# Design review: a minibinder against a Corynebacterium efficiens isomerase

## The starting design and how it sits

The target is 1-(5-phosphoribosyl)-5-[(5-phosphoribosylamino)methylideneamino] imidazole-4-carboxamide isomerase from Corynebacterium efficiens, an enzyme of histidine biosynthesis.

Target sequence: MTFTILPAVDVVNGQAVRLDQGEAGTEKSYGTPLESALRWQEQGAEWLHFVDLDAAFNRGSNHELMAEITRQLDIKVELTGGIRDDASLERALATGATRVNIGTAALEKPEWIADVIRRHGEKIAVDIAVRLENGEWRTKGNGWVSDGGDLWEVLERLDSQGCSRFVVTDVSKDGTLTGPNVDLLRDVAAATDAPIVASGGISTLEDVLGLAKYQDEGIDSVIIGKALYEHRFTLAEALEAVEKLG

Starting binder, 66 residues: SIYEKVDPDSSIEEIEEVLRNEFTVEEIEDFFNGNGFSLSMFDPKDEAQVEILIELVASMIKQGYR

Here is the predicted structure of the unmutated complex.
Amino acid sequence: MTFTILPAVDVVNGQAVRLDQGEAGTEKSYGTPLESALRWQEQGAEWLHFVDLDAAFNRGSNHELMAEITRQLDIKVELTGGIRDDASLERALATGATRVNIGTAALEKPEWIADVIRRHGEKIAVDIAVRLENGEWRTKGNGWVSDGGDLWEVLERLDSQGCSRFVVTDVSKDGTLTGPNVDLLRDVAAATDAPIVASGGISTLEDVLGLAKYQDEGIDSVIIGKALYEHRFTLAEALEAVEKLG
Amino acid sequence: SIYEKVDPDSSIEEIEEVLRNEFTVEEIEDFFNGNGFSLSMFDPKDEAQVEILIELVASMIKQGYR
């Protein structure tokens, strides 16, 4: 039984986001998306969380680049960004990603997501962003233009449709470094037999271990971005710590 | 509050200019995060990355994110 850590690579305009542009000694280069992905693989990652931000915001797509990178990796890829219909789903799966995350479209198109889950099974995860509003957890879709509904009703529906995995992000923290919302994640895990991917809020190694101790409740993985790039801890340290816990 | 200064019907370039001139990086990032996104590799002191964030948020505004 293994708690999975998914380092994130966000792609904009064919580049990994967070570019050091100088070669002076005080600046760092994170390089191309390929260089970032290979660095995580080198440090022992078994999964990459791969994000096409251009596709997510209708600014074009990086799918050909991301497909080429995925073919060069020996690790599994979870791909997110811009999956909203059968055409974009087919393109995402054709990259060679092991799993794809569907966000807003899963909330807005309940009959479509049910059909997608039926056709593709474990290759599909639903990405649910939530915010606490007036004492209720509300799912958030495209631009707050459409409230995706009450978290617990959305979760029950998707679970009954056979959704095999949920990615859950509490967005009410405004990006503060307060750690993940462990109580929410445990409540979600209790409401479904599907495993939960924690997303957002990781700041310290203790945050990672704090999630991993609830693996038997269904929180089996975590996406980590900012903390790794700010060098709060290394991926190798996190992987070792989680391995020793288990 | 971003919509008190930003007209979503204006051009994307006009929206970017308003974001750049009328809001702090923190306020722009808060809008991005408040809509369920985060930049895992964001450095608010890097001018090129701030411009990328501005571009993304302007695109979000054109698409009706609030």

The structures and binding effects described here are a prediction model's presumably sensible estimates, and none has been measured.

The binder meets the target with its second and third helices, the loop between them and its tail. Binder F32, F37, L56, M60, Q63 and Y65 gather around target F57. In the connecting loop, S40 hydrogen-bonds to target D10, and both S40 and M41 lie against target Y229. Salt bridges join binder E29 to target K226 and binder E55 to target R59.

Each variant is made from, and compared with, the best design so far, called the template.

## Helix 3 and the tail around target F57

M60E puts a charge in place of a helix 3 methionine that rests on target F57. The mutation is predicted to be tolerated, and the template stays. The binder moves somewhat, but E60 still meets F57, so the carbon stem of glutamate may be an adequate substitute for methionine.

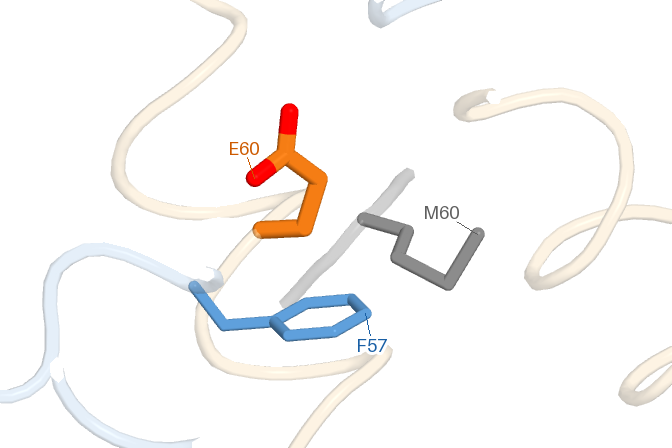
M60E beside target F57, with the old side chain in gray, the new one in orange and the target in blue. Throughout, dashed lines are the polar contacts of just the one model drawn; the text follows the consensus of the predictions, so the two can differ.

Y65S shrinks a tail residue that touches target F57, N142 and G143 and hydrogen-bonds to N142. This variant scores level with the template and is set aside. The binder resettles with S65 against target W144 and its own Y3 against target V145, contacts that may compensate for the missing ring.

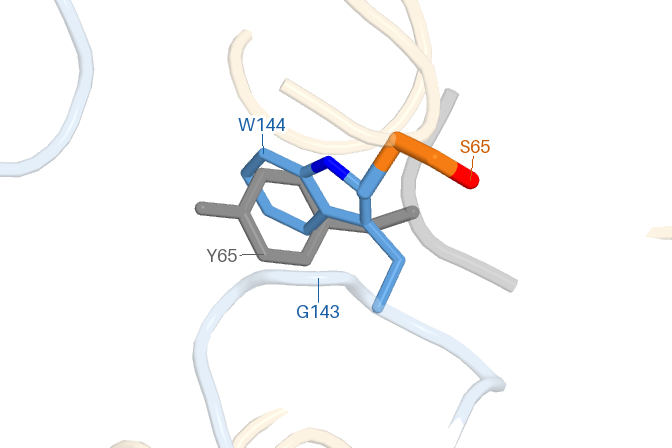
Y65S with target G143 and W144, the old binder overlaid on the new pose.

Q63N and G64F come together. Binder Q63 lies on target F57 and hydrogen-bonds to its backbone and to N58, while G64 only grazes target G143 and V145. Predicted affinity holds steady, and neither is kept. N63 retains the bond to F57, and F64 reaches target F57, N142 and V145. The added packing may be offset as the binder moves and its N35 leaves target W144.

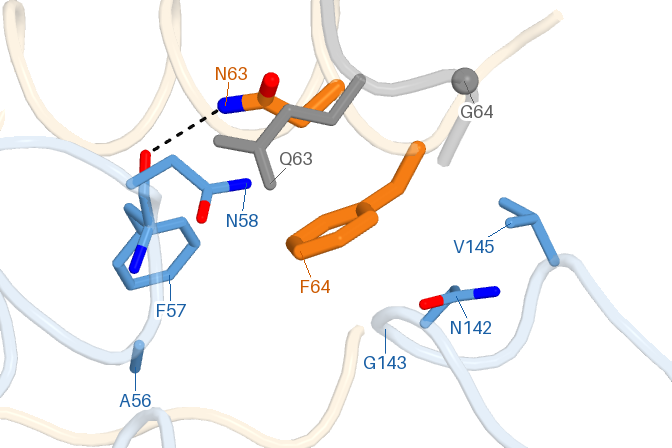
Q63N and G64F among target A56, F57, N58, N142, G143 and V145.

## Helix 2 and the connecting loop

G34D adds an acid where the binder backbone hydrogen-bonds to target R131. There is no clear predicted gain or loss, so glycine stays. D34 forms a salt bridge with R131, but the bridge from binder E29 to target K226 disappears, as does the hold of N35 on target W144. The exchange appears roughly even.

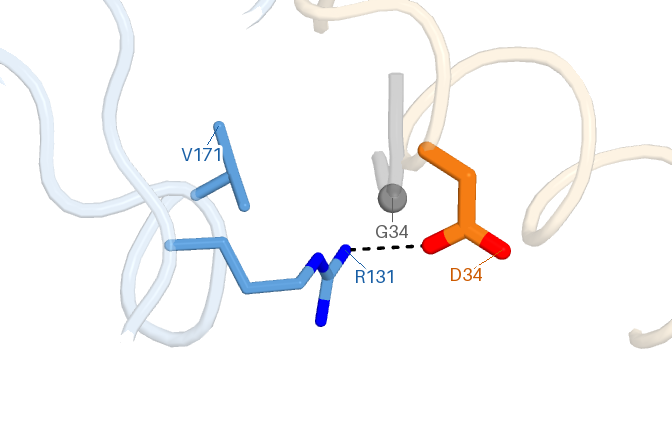
G34D with target R131 and V171.

S40L replaces the serine that hydrogen-bonds to target D10 and sits against G225 and Y229. It scores about the same as the template and is not adopted. Leucine gives up the hydrogen bonds but extends to target A8 and V9, suggesting that extra packing can pay for lost polar contacts in this background.

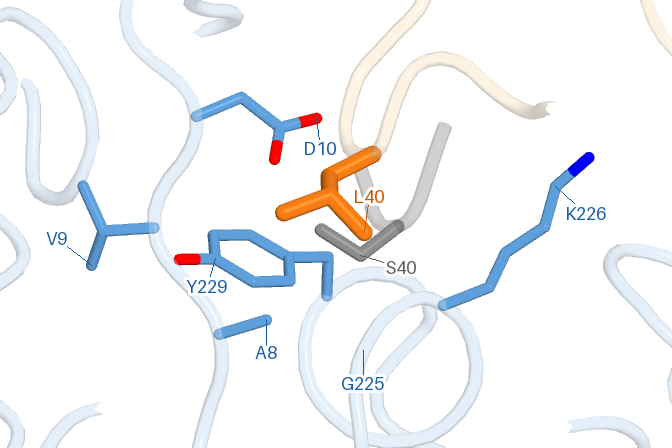
S40L among target A8, V9, D10, G225, K226 and Y229.

N33T alters a helix 2 residue in only light contact with target V171, D174 and G175. The result is a probable predicted loss, and asparagine remains. T33 is equally peripheral, so its contacts offer no explanation, though a beta-branched side chain may suit the helix poorly. Binder E29 loses its salt bridge, but that also happens in tolerated variants.

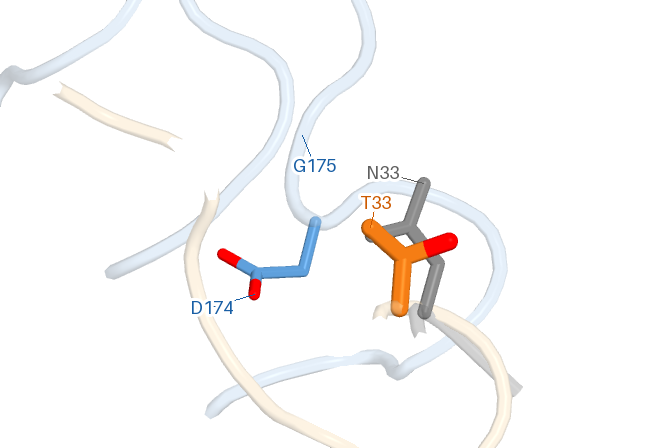
N33T near target D174 and G175.

M41Y is paired with Q63H. Binder M41 touches target D10, A16, V17, R18 and Y229, and Q63 bonds to target F57 and N58. The pair is predicted to be neutral and is not carried forward. Y41 lies against target L19, Y229 and E230, while H63 touches N58 without the hydrogen bonds. Both mutations could be harmless, or their effects could cancel.

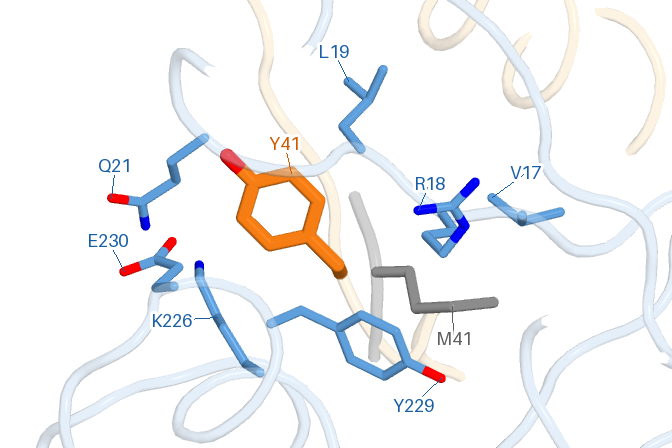
M41Y with target V17, R18, L19, Q21, K226, Y229 and E230.

M41F alone replaces the same methionine, between target V17, R18 and Y229. This variant is predicted to bind more tightly and becomes the template. F41 meets target R18, L19 and Y229, and binder S38 gains a hydrogen bond to target D174. A rigid, nonpolar ring plausibly fits this partly hydrophobic surface better than a flexible methionine.

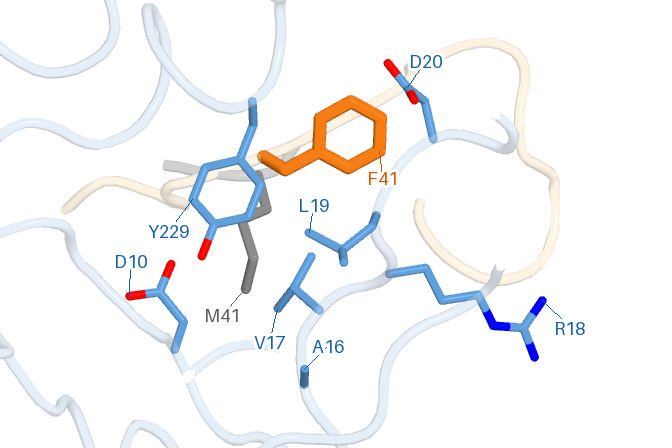
M41F among target D10, A16, V17, R18, L19, D20 and Y229.

S40L returns, now with R66M. In this template S40 bonds to target D10 and the K226 backbone, and R66 touches target V145. Predicted affinity falls sharply, and both are dropped. L40 makes the same contacts as in its earlier variant, while M66 moves to target A56, R84 and T104, and binder G34 loses its bond to target R131. The relocated tail may pull the binder out of place, although leucine could also be less acceptable beside F41.

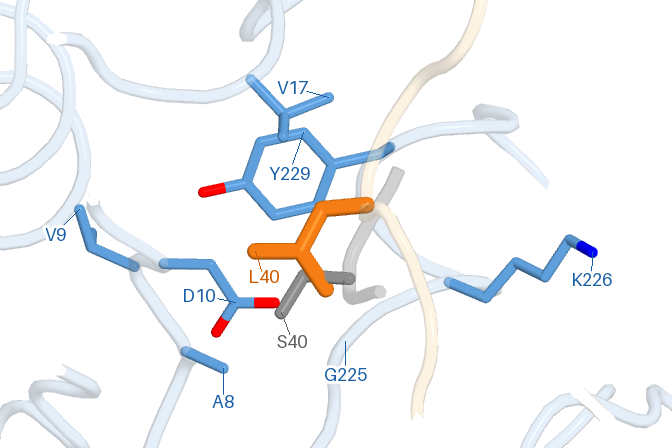
S40L with target A8, V9, D10, V17, G225, K226 and Y229.

## Both ends of helix 3 and the surface near target D174

A48E and Q49L change the start of helix 3, where A48 has no consistent partner and Q49 just brushes target R18. Together they are predicted to be advantageous, and both enter the template. L49 rests against target Y30, while E48 still has no lasting target contact. Leucine against an aromatic ring is the more visible explanation, but neither mutation is tested alone.

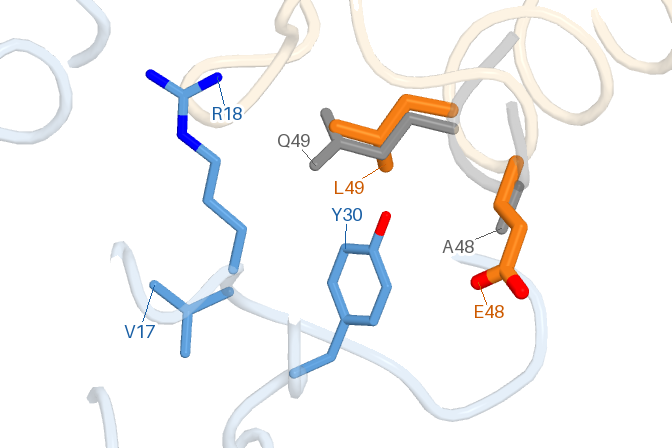
A48E and Q49L with target V17, R18 and Y30.

G36Y puts a large ring on a loop glycine that skims target A129, V171 and D174. The variant scores below the template and is discarded. Y36 turns toward target L53, F57 and N142, and the displaced binder loses its links from E29 to target K226 and from G34 to target R131. The loop probably needs glycine's small size or backbone freedom.

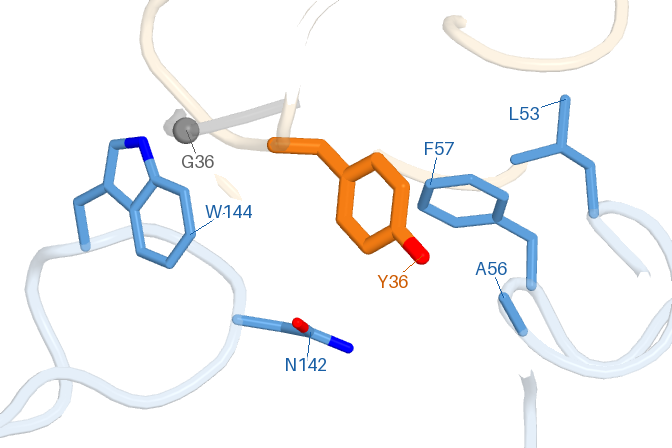
G36Y with target L53, A56, F57, N142 and W144, the old binder superimposed on the new pose.

Q63E swaps amide for acid at the residue that hydrogen-bonds to target N58 and the F57 backbone. Predicted affinity rises, and E63 joins the template. It lies against both target residues and keeps the bond to N58. A carboxylate may accept that bond more strongly, though the small change in contacts leaves the reason uncertain.

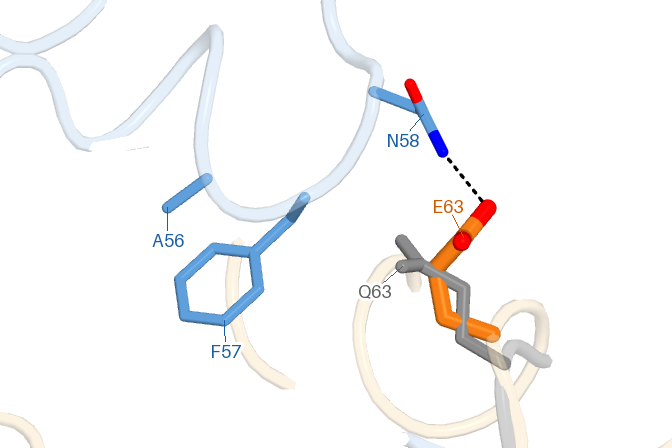
Q63E beside target A56, F57 and N58.

N33T is next combined with F37V. Binder N33 now rests on target D174, while F37 touches target F57 and bonds through its backbone to D174. The predicted loss is large, and the template stands. T33 makes only faint contact, V37 keeps its predecessor's partners, and binder F32 loses target L53. Valine may underfill the hydrophobic cluster, but N33T is already suspect, so the blame cannot be divided.

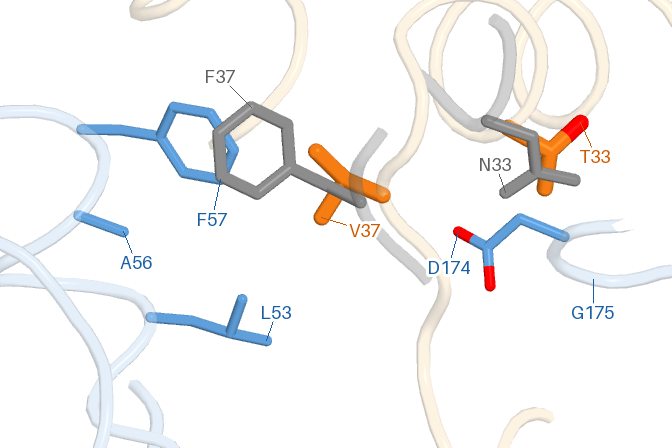
N33T and F37V with target L53, A56, F57, D174 and G175.

E63N shortens and neutralizes the glutamate lying against target F57 and N58. The change is predicted to be tolerated, with no gain to displace E63. N63 hydrogen-bonds to target N58 and the F57 backbone, and its own backbone bonds to target N142. Negative charge therefore seems dispensable when other polar contacts take its place.

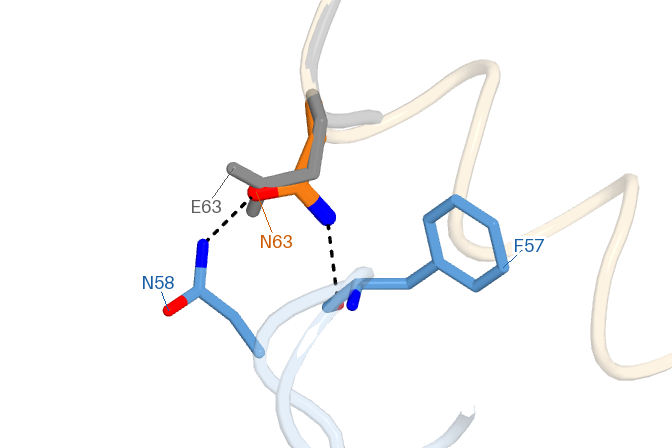
E63N next to target F57 and N58.

## The tail and the polar contacts

Y65Q removes the tail's aromatic ring, which in this template leans on target F57. The variant scores far below the template and is rejected. Q65 goes to target W144, and the binder slides, separating its F32 from target L53 and its E29 from target K226. Since Y65S is tolerated in the starting design, any reliance on the ring seems to depend on the surrounding sequence.

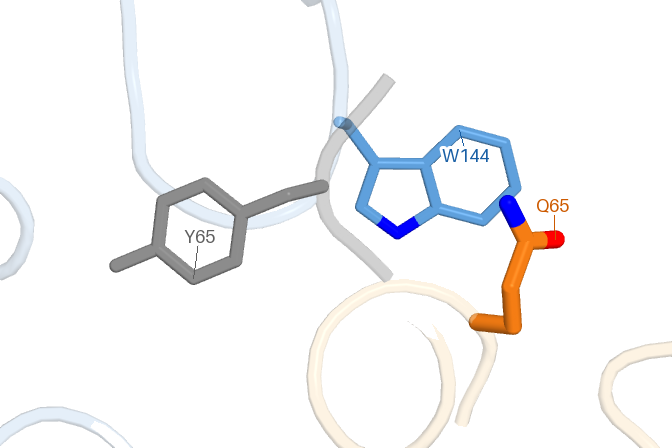
Y65Q with target W144, the old binder laid over the new pose.

D46W and E55W replace acids that form salt bridges with target K28 and R59, respectively. The pair is predicted to be severely damaging and is not kept. The binder docks differently, with W46 on target V12, Q15 and A16 and W55 on target F57 and N142. Lost charge pairing and added bulk are both plausible causes, at either position.

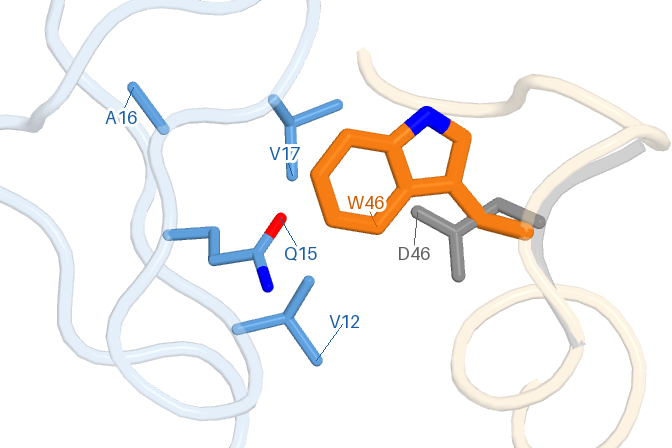
D46W with target V12, Q15, A16 and V17, the old binder aligned to the new pose.

S40V and E63H change the residues that hydrogen-bond to target D10 and N58, respectively. This variant is predicted to bind much more weakly, so the template is retained. V40 adds contact with target A8 and V9 but keeps only the backbone bond to D10. In the repositioned binder, H63 merely grazes target N142. Related changes are tolerated in earlier variants, so the cost may come from losing both polar side-chain contacts at once, from valine's shape or from the newer background.

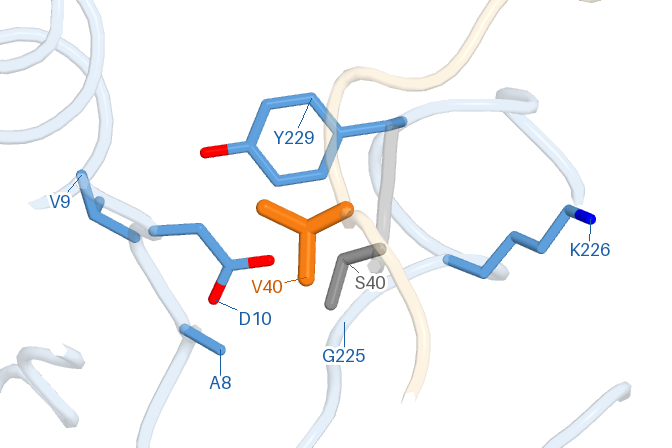
S40V among target A8, V9, D10, G225, K226 and Y229.

Y65G strips away the tail side chain that covers target F57. It brings a large predicted loss, and tyrosine stays. G65 hardly reaches target V145, and as the binder moves, its F32 leaves target L53 and its N33 leaves target D174. The same contacts vanish with Y65Q, supporting the idea that the ring steadies this template's placement.

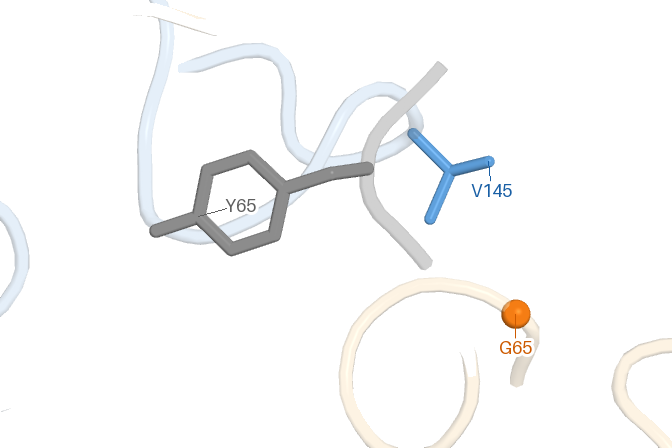
Y65G near target V145, the old binder overlaid on the new pose.

## The whole interface

The best design carries M41F, A48E, Q49L and Q63E. It scores far above the starting design, and its interface is predicted with confidence.

Final sequence: SIYEKVDPDSSIEEIEEVLRNEFTVEEIEDFFNGNGFSLSFFDPKDEELVEILIELVASMIKEGYR

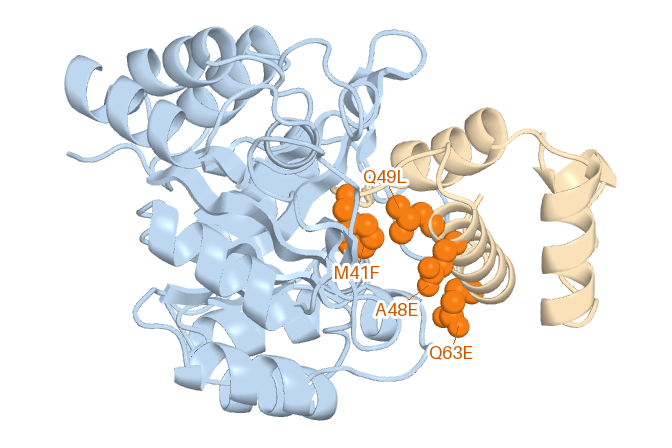
The final complex, with the target in pale blue, the binder in pale orange and the side chains that differ from the start as orange spheres.

The predictions favor a hydrophobic cluster around target F57, built from binder F32, F37, L56, M60 and Y65. Position 60 accepts glutamate in the starting design, whereas tyrosine at 65 is worth preserving in the final one. On the neighbouring surface, they favor phenylalanine at 41, against target V17 and Y229, and leucine at 49, against target Y30, with the latter supported only alongside E48.

Among polar contacts, the predictions favor a side chain at binder position 63 that hydrogen-bonds to target N58, with glutamate and asparagine scoring alike. The best model also keeps S40 on target D10, and the acids E29, D46 and E55 opposite target K226, K28 and R59, although the E29 bridge often breaks without a net predicted cost.

The single changes to avoid are a bulky ring at binder position 36, removal of the ring at 65 in the final background and, probably, threonine at 33. The predictions also weigh heavily against S40L with R66M, N33T with F37V, D46W with E55W, and S40V with E63H. Added contacts alone do not ensure a predicted gain: the favored variants refine local packing or polar contacts while leaving the binder seated where it is.